The target is an excisionase-family DNA binding domain protein from Flavobacteriaceae.

Target sequence: MSSKIQVQRICEYCKEEFTAKKTTTKYCSHKCNSRHYKEKVKQAKISKSNEETTHKITLEVEKLNVLEFLTPKQVSVLLSCSIKTVYRNIKKGNIKAINFGERTIRVKRSDIDDLFKM

Starting nanobody, numbered sequentially along the chain: QVQLQESGGGLVQAGGSLRLSCAASGTIFLFPYMGWYRQAPGKERELVASITLSGRTDYADSVKGRFTISRDNAKNTVYLQMNSLKPEDTAVYYCAVVGLLGGTLPGIEQYWGQGTQVTVSS

Predicted complex (target, then binder):
């Protein structure tokens, strides 16, 4: 029951003007409709993957809230950086470290919390 | 490249509320520090509130009890709930995030939004 209406619309995918038979038509072609759908599916898969990754990191970081002393690995998790970056900043004196004997390094959590203040 | 998109600013009557949002895009890297700063005309930029990746918060004395910072790590977004607004809260509010993406302290990488105007009328 299509009407004889011809209206100019903008394709939601390619953004080109086109003539449509309905005022509600979203795409200039089946190709653009299919491409937009595939792009939406791709973006949804990427978004879900990102949510899973951030959830895992968040859970790991939350466990660290109860610790007063951290290993270099735990510091790297809290700062969201590589462990190499942690060791480099310990060596340069930017992160204070406590040596509890040979090769046993700990970092006071308050010293990490203070890195980003003032 | 990290991009910050701020929203929620505007004009509000004294005693009113606003909620600012700032979404970071372009990475899944979670920032160890996110915060809100403000700058009123003729004044230095000042810290308003900050929040760490683990959820620890800090506030300027002038906003304690009225403003609440929060973050949604799944969305990589920081929020500022501003209640009981006063004319002296009028400023451009800037979102900032800080990370150690290959850098060293004090060479911390800082990323700033373009700012959103908050105007509180009496």
């Amino acid at each position: 029951m299509s009407s004889k209406i011809q209206v100019q619309r903008i394709c939601e995918y390619c953004k080109e003007e086109f003539t449509a038979k309905k005022t509600t038509t979203k795409y200039c072609s089946h190709k653009c409709n299919s491409r937009h759908y595939k792009e939406k599916v791709k973006q949804a898969k990427i978004s879900k993957s990102n949510e899973e990754t951030t959830h895992k990191i968040t859970l790991e970081v939350e466990k660290l809230n109860v610790l007063e002393f951290l290993t270099p690995k735990q510091v790297s998790v809290l700062l969201s950086c590589s462990i190499k970056t942690v060791y480099r900043n310990i060596k340069k004196g930017n992160i204070k470290a406590i040596n509890f004997g040979e090769r046993t390094i700990r970092v006071k959590r308050s010293d990490i919390d203070d890195l980003f203040k003032m | 490249q990290v991009q910050l998109q701020e929203s929620g600013g505007g004009l509000v009557q004294a005693g009113g509320s606003l909620r600012l949002s700032c979404a970071a895009s372009g990475t899944i890297f979670l920032f160890p520090y996110m915060g809100w700063y403000r700058q009123a005309p003729g004044k230095e930029r000042e810290l308003v509130a900050s929040i760490t990746l683990s959820g620890r918060t800090d506030y300027a004395d002038s906003v304690k009890g009225r403003f609440t910072i929060s973050r949604d790590n799944a969305k990589n977004t920081v929020y500022l709930q501003m209640n009981s607004l006063k004319p002296e809260d009028t400023a451009v509010y800037y979102c900032a995030v800080v990370g150690l993406l290959g850098g060293t302290l004090p060479g911390i990488e800082q990323y700033w939004g373009q700012g959103t105007q908050v105007t509180v009328s009496s």

All structures and outcomes here are computed predictions, and none has been checked by experiment.

What does L53Y/S54T/D58S do in the binder's CDR2? Computed binding goes down, and the starting design remains the incumbent. Leu53 lay against target Val61, Ser54 hydrogen-bonded to target Asn65 and Arg109, and Asp58 grazed target Lys117. The variant has no reliable pose, so crowding by the larger Tyr53 and Thr54 is only a possibility.

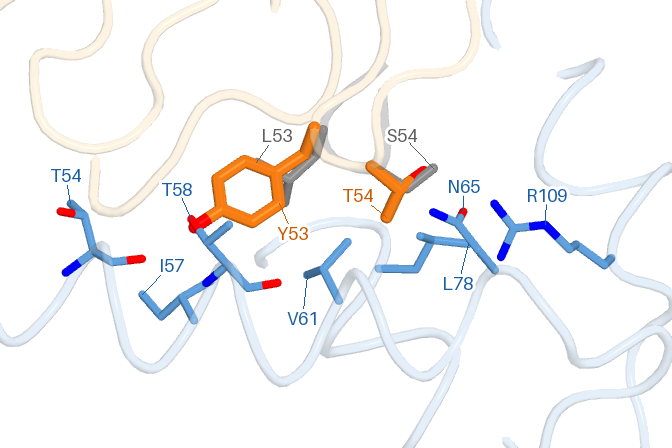
S54T and L53Y laid onto the earlier pose near target Val61, Asn65 and Arg109, with old side chains gray, new ones orange and target residues blue. In every panel, a dashed line is a polar contact in that particular model; the text counts only contacts that most of the models share.

How does I28Y/Y33G/G99R fare? Computed binding goes up sharply, making this the incumbent. In CDR1, Ile28 touched only target Asn50, whereas Tyr28 also lies along Thr53 and Ile57 of that helix and hydrogen-bonds through its backbone to target Thr54. Gly33 gives up most of the old ring's contact with target Phe116, and Arg99 in CDR3 only brushes the target. The broad tyrosine plausibly suits the helix surface, though no edit is tested alone.

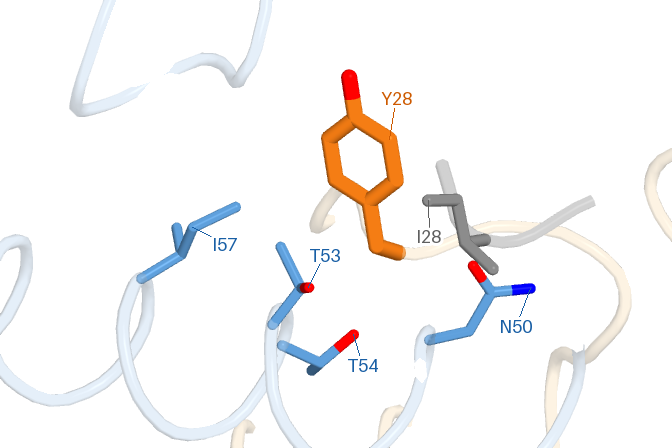
I28Y beside target Asn50, Thr53, Thr54 and Ile57.

What follows from Y28D/G33F/V98P? Computed binding drops steeply, and no dependable pose emerges. Asp28 puts a small charged group where the ring met the target helix. Phe33 adds bulk near target Phe116, while Pro98 may distort CDR3 where valine touched target Phe116 and Met118.

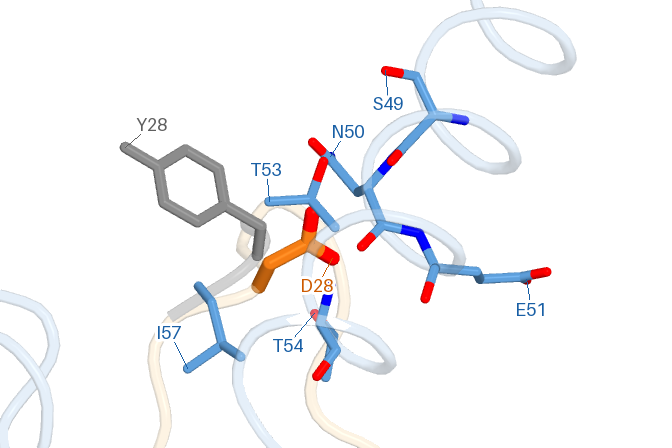
Y28D laid onto the earlier pose near target Asn50, Thr54 and Ile57.

What about Y28W/S50E/P106I? The result is a large fall in computed binding, without a trustworthy pose. Trp28 enlarges the ring at the target helix, and Glu50 brings charge to a CDR2 site that touched nonpolar target Met118. Pro106 had no stable contact, but may have shaped CDR3.

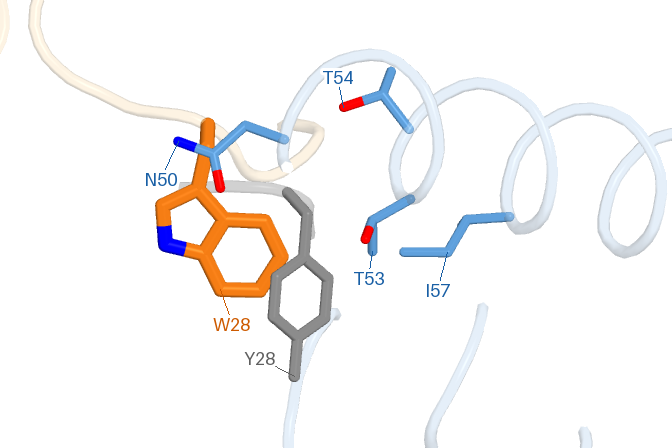
Y28W near target Asn50, Thr53, Thr54 and Ile57.

Where does G26L/L100F/G102D lead? Computed binding goes down. In CDR3, Phe100 keeps leucine's contacts with target Thr85 and Phe116 and trades Asn89 for Leu79 and Cys81, while Asp102 also meets target Cys81. Leu26 finds no steady partner, and Tyr28 loses target Thr54 and Ile57, which may outweigh the additions.

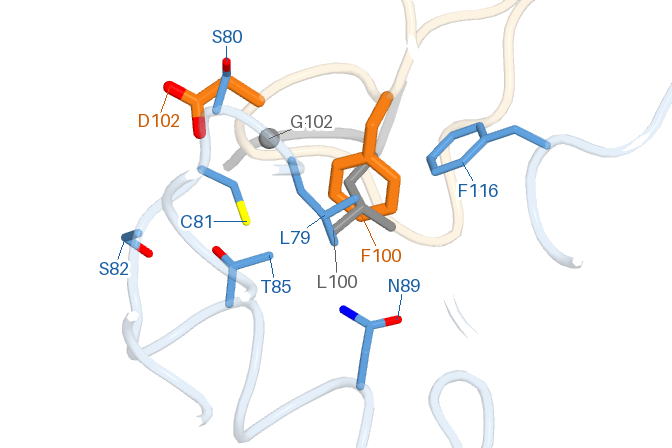
L100F and G102D among target Leu79, Cys81, Thr85, Asn89 and Phe116.

What happens with G35Q/S50Y/L101R? Computed binding goes up, and this variant becomes the incumbent. Gly35 and Ser50 reached only target Met118. Now Gln35 hydrogen-bonds to the backbone of target Phe116, and Tyr50 to that of target Asp113 while resting against Phe116 and Lys117. Longer side chains with polar tips seem suited to this exposed C-terminal backbone. Arg101 merely skims target Thr85. The pose shifts, bringing Ser54 against target Val61 and costing Tyr28 its contacts with target Thr53, Thr54 and Ile57.

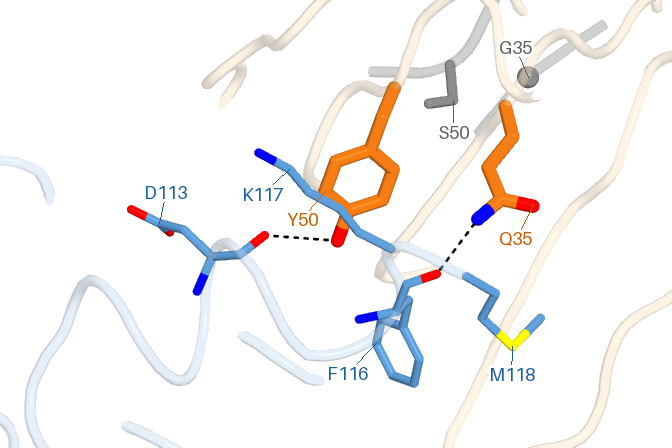
S50Y and G35Q beside target Asp113, Phe116, Lys117 and Met118.

How does the complex respond to Y28N/L30G/R99G? Computed binding falls a long way, and the pose becomes uncertain. Tyr28 touched target Asn50, Leu30 lay against target Thr54 and Ile57, and Arg99 grazed target Phe116. Shrinking them probably strips away useful surface, and the glycines may loosen the loops.

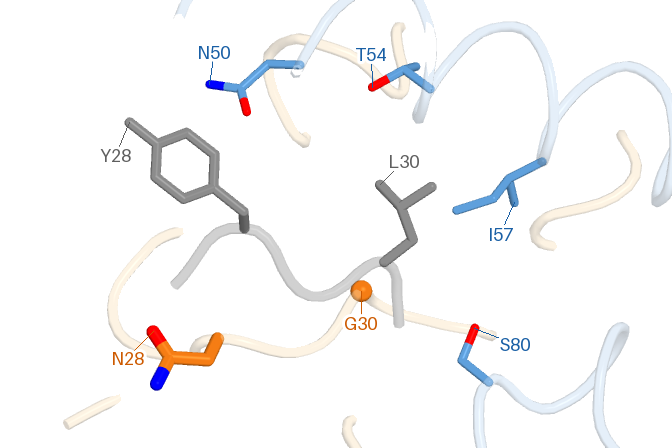
L30G and Y28N near target Asn50, Thr54, Ile57 and Ser80.

What comes of Y28N/L53Y/D58E? Computed binding goes far down, with no credible pose to inspect. Besides removing the ring at target Asn50, the variant enlarges the side chain facing target Val61. Glu58 keeps the charge with which Asp58 formed a salt bridge to target Lys117, but its extra length could alter that pairing.

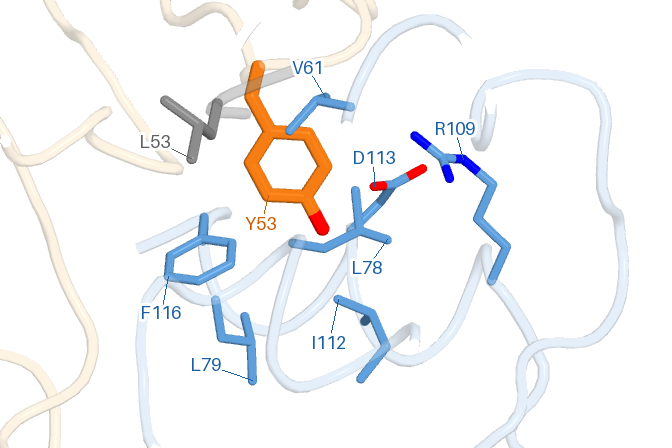
L53Y near target Val61, Leu78, Leu79 and Arg109.

What is the effect of L30G/R56Y/T104S? Computed binding declines. Gly30 loses leucine's contacts with target Thr54 and Ile57. In CDR2, Tyr56 hydrogen-bonds to target Asp114 and Lys117, but forfeits arginine's salt bridge to target Asp113 and its bond to the Asn65 backbone. Ser104 in CDR3 lacks threonine's backbone bond to target Arg88. The new bonds apparently cannot cover these losses.

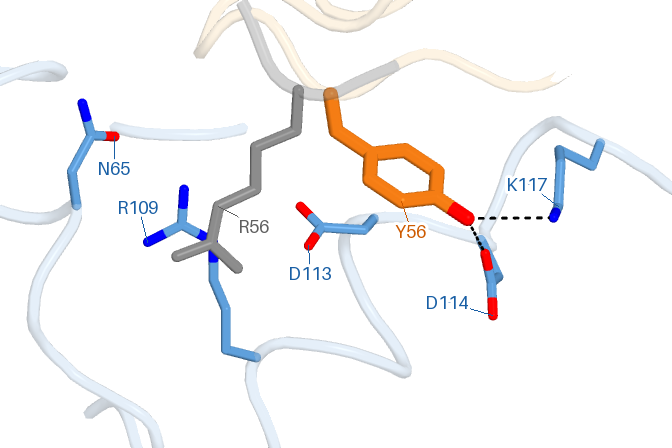
R56Y among target Asn65, Arg109, Asp113, Asp114 and Lys117.

How does Y28W/L30Y/G103D turn out? Computed binding goes down heavily. Asp103 replaces glycine's backbone bond to target Arg88 with a salt bridge, and Tyr30 bonds to the backbone of target Val77. However, the pose shifts, Trp28 has no lasting contact, and Tyr50 loses its bond to target Asp113. Local gains may come at the expense of the overall fit.

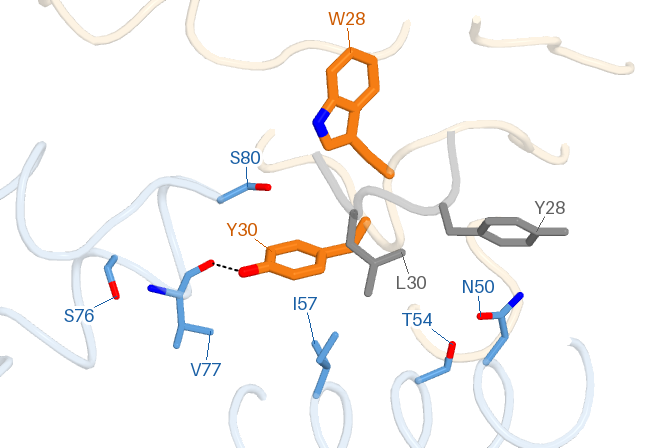
L30Y and Y28W near target Asn50, Ile57, Val77 and Ser80.

What does L53D/V98Y/R101N bring? There is a steep drop in computed binding, and the variant cannot be placed reliably. Asp53 puts charge where leucine met nonpolar target Val61, and Tyr98 may crowd target Phe116, which valine already touched. Asn101 replaces a residue that scarcely reached the target.

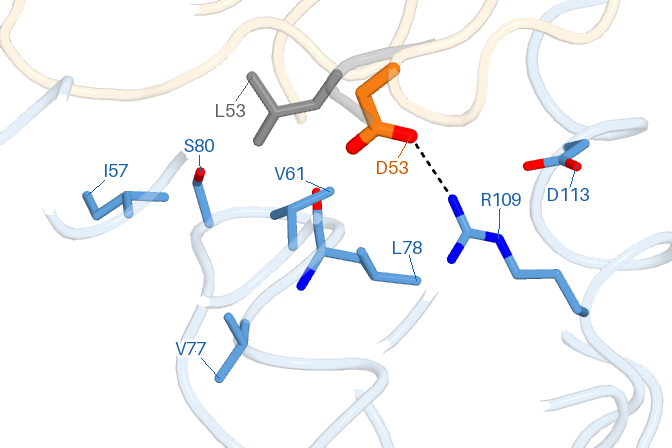
L53D near target Val61, Leu78, Arg109 and Asp113.

What happens under R56N/D58Y/G107L? Computed binding is much lower. Neutral Asn56 still touches target Asp113 but cannot form the salt bridge, and Tyr58 abandons the one to target Lys117. Leu107 in CDR3 loses glycine's backbone bond to target Asn89. The backbone-directed bonds of Gln35 and Tyr50 also vanish, suggesting that the polar contacts at the target's C-terminus support one another.

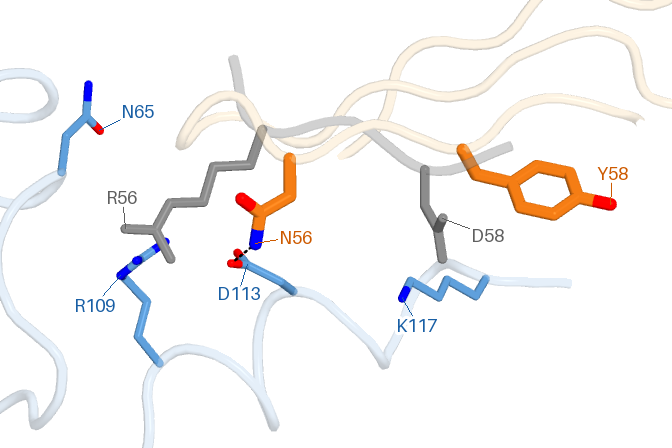
R56N and D58Y near target Asn65, Arg109, Asp113 and Lys117.

How does L30K/L53M/I108H compare with the incumbent? Computed binding goes down markedly, leaving no convincing pose. Leu30, Leu53 and CDR3's Ile108 met target Ile57, Val61 and Phe116, respectively. Charged lysine, flexible methionine and polar histidine may match these nonpolar partners less well.

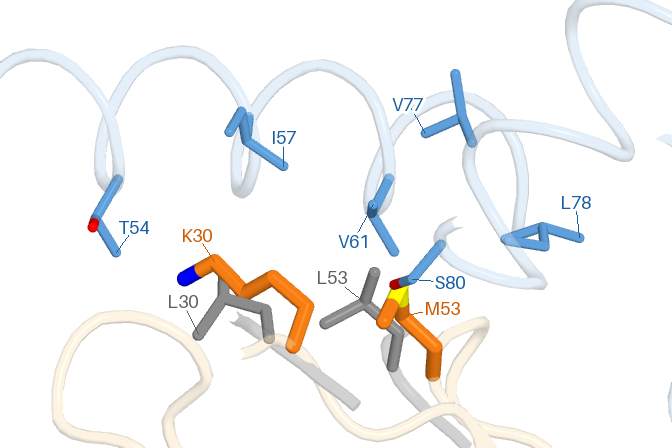
L53M and L30K near target Thr54, Ile57, Val61 and Leu78.

What results from Q35F/Y50W/R99Q? Computed binding takes a large step down. Phe35 touches target Phe116 and Trp50 touches target Asp113 and Lys117, but neither keeps its predecessor's hydrogen bond to the backbone. Gln99 makes no stable contact, and Thr104 and Pro106 lose target Arg88. Aromatic bulk seems a poor substitute for well-placed polar tips.

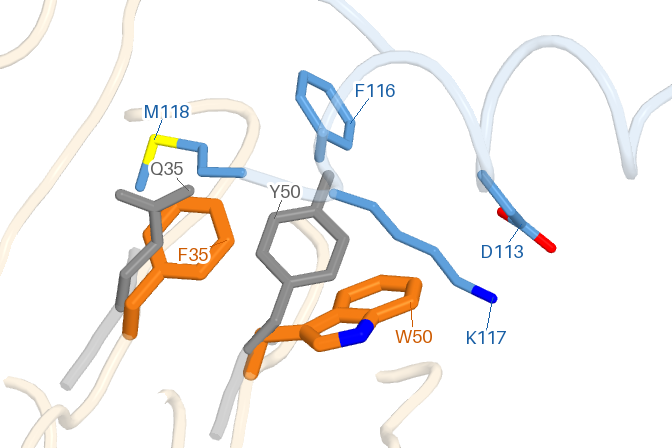
Y50W and Q35F beside target Asp113, Phe116 and Lys117.

What about G33P/Y50S/I108A? Computed binding goes down. Pro33 meets target Phe116 more fully than glycine did, but Ala108 no longer reaches it, and Ser50 appears too short for tyrosine's bond to target Asp113. The pose shifts, returning Tyr28 to its broader helix contacts while Gln35 loses its bond to target Phe116.

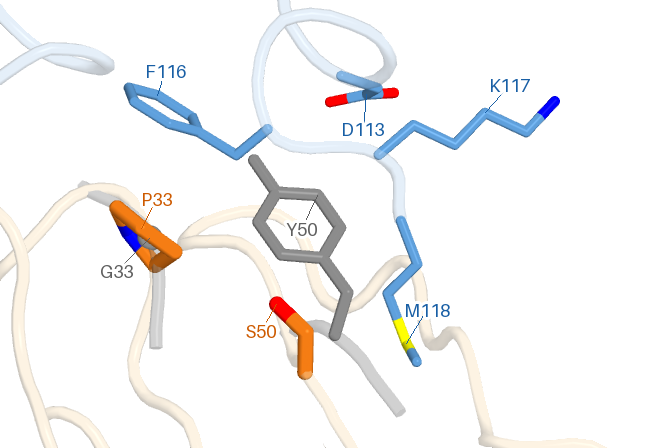
Y50S and G33P near target Asp113, Phe116, Lys117 and Met118.

Where does L53P/R56K/G103I leave the design? Computed binding is far lower, and no pose is well supported. Pro53 may bend CDR2 beside target Val61. Lys56 keeps a charge for target Asp113 but lacks arginine's wide hydrogen-bonding head, and Ile103 could restrict the backbone that bonded to target Arg88.

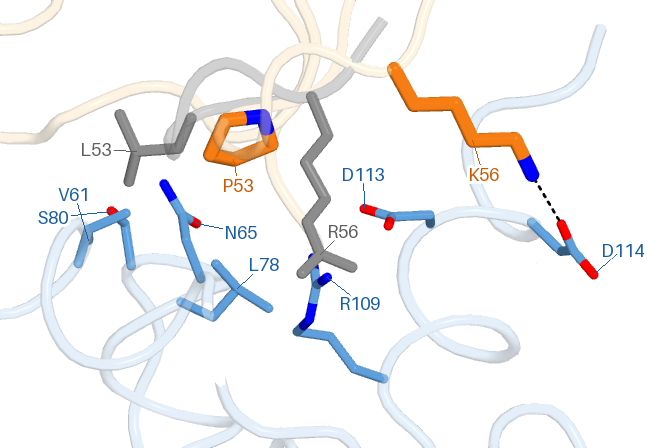
R56K and L53P near target Val61, Asn65, Arg109 and Asp113.

What does L53V/L105W/I108L do? Computed binding falls sharply. Val53 and Leu108 keep target Val61 and Phe116, respectively, and Trp105 in CDR3 reaches target Asn89, Asn94 and Leu115, where leucine only skimmed Arg88. Tyr50 loses its bond to target Asp113, and Ser54 its contact with Val61 and backbone bond to Asn65, but the contacts do not fully explain so large a fall.

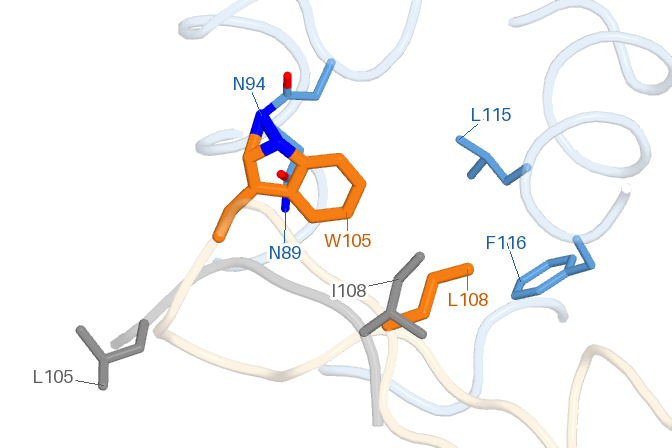
L105W and I108L near target Asn89, Asn94, Leu115 and Phe116, with the old binder laid onto the new pose.

How does Y28N/Y50S/T52N fare? Computed binding goes down. Asn28 still touches target Asn50, and Asn52 in CDR2 turns a glancing contact with target Asp113 into a hydrogen bond. Yet Ser50 loses tyrosine's bond to that residue's backbone and its contact with target Phe116, and Ser54 lets go of target Val61 and Asn65. The exchange seems unfavorable.

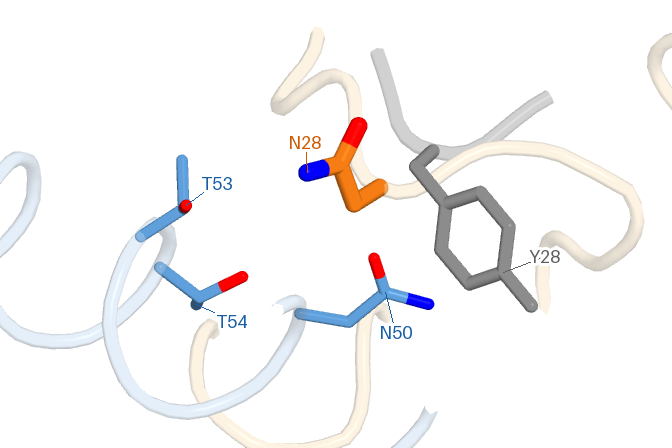
Y28N beside target Asn50, Thr53 and Thr54.

What follows from L30Y/T52S/R56N? Computed binding decreases. Tyr30 keeps target Ile57 and Ser80 and adds a bond to the Val77 backbone, but leaves Thr54. Ser52 settles against target Asp113, while Asn56 lacks arginine's salt bridge there and its bond to target Asn65. These losses, with Tyr28 leaving target Asn50, may outweigh the gains.

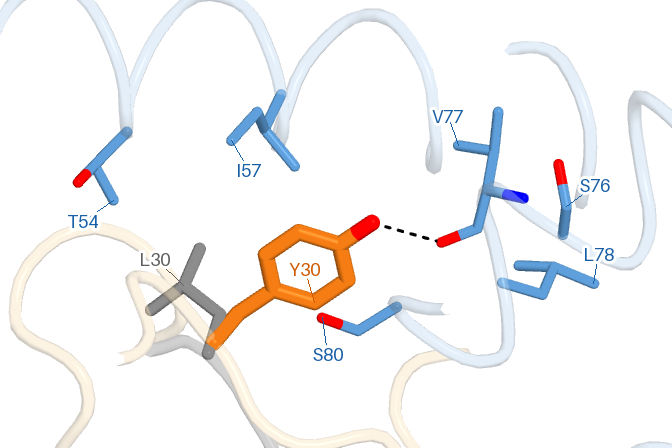
L30Y among target Thr54, Ile57, Val77 and Ser80.

The best design overall carries I28Y/Y33G/G35Q/S50Y/G99R/L101R. Its computed binding is far above that of the start, although its predicted interface is only moderately confident.

Final sequence: QVQLQESGGGLVQAGGSLRLSCAASGTYFLFPGMQWYRQAPGKERELVAYITLSGRTDYADSVKGRFTISRDNAKNTVYLQMNSLKPEDTAVYYCAVVRLRGGTLPGIEQYWGQGTQVTVSS

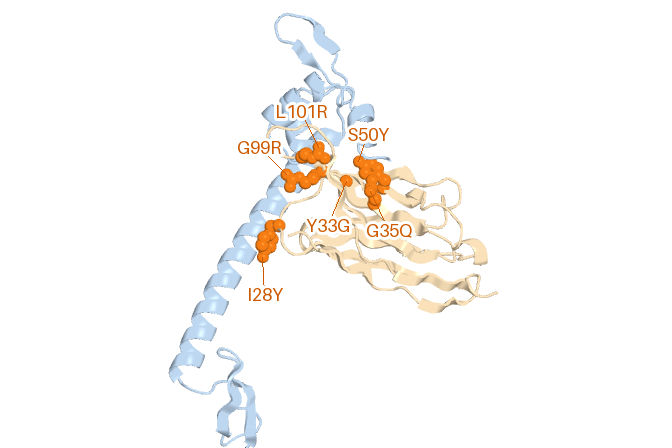
The whole final complex, with the target pale blue, the binder pale orange and side chains that differ from the start as orange spheres.

Because edits always came in groups, preferences at single positions are inferences. At the target's C-terminus, the predictions favor binder Gln35 and Tyr50, whose polar tips reach the backbone, and Arg56 and Asp58, whose charges complement target Asp113 and Lys117. Around target Phe116 they favor compact nonpolar binder residues: Pro32, Val98, Leu100 and Ile108.

Along the target helix from Asn50 to Asn65, the predictions favor binder Tyr28, leucines at 30 and 53, and a small hydrogen-bonding Ser54. Near target Arg88 and Asn89, CDR3 bonds through its backbone, with glycines at 103 and 107.

The predictions disfavor putting charge against the nonpolar patches, neutralizing the salt bridges, shrinking Tyr50, and adding bulk that gains local contacts while the existing hydrogen bonds come apart.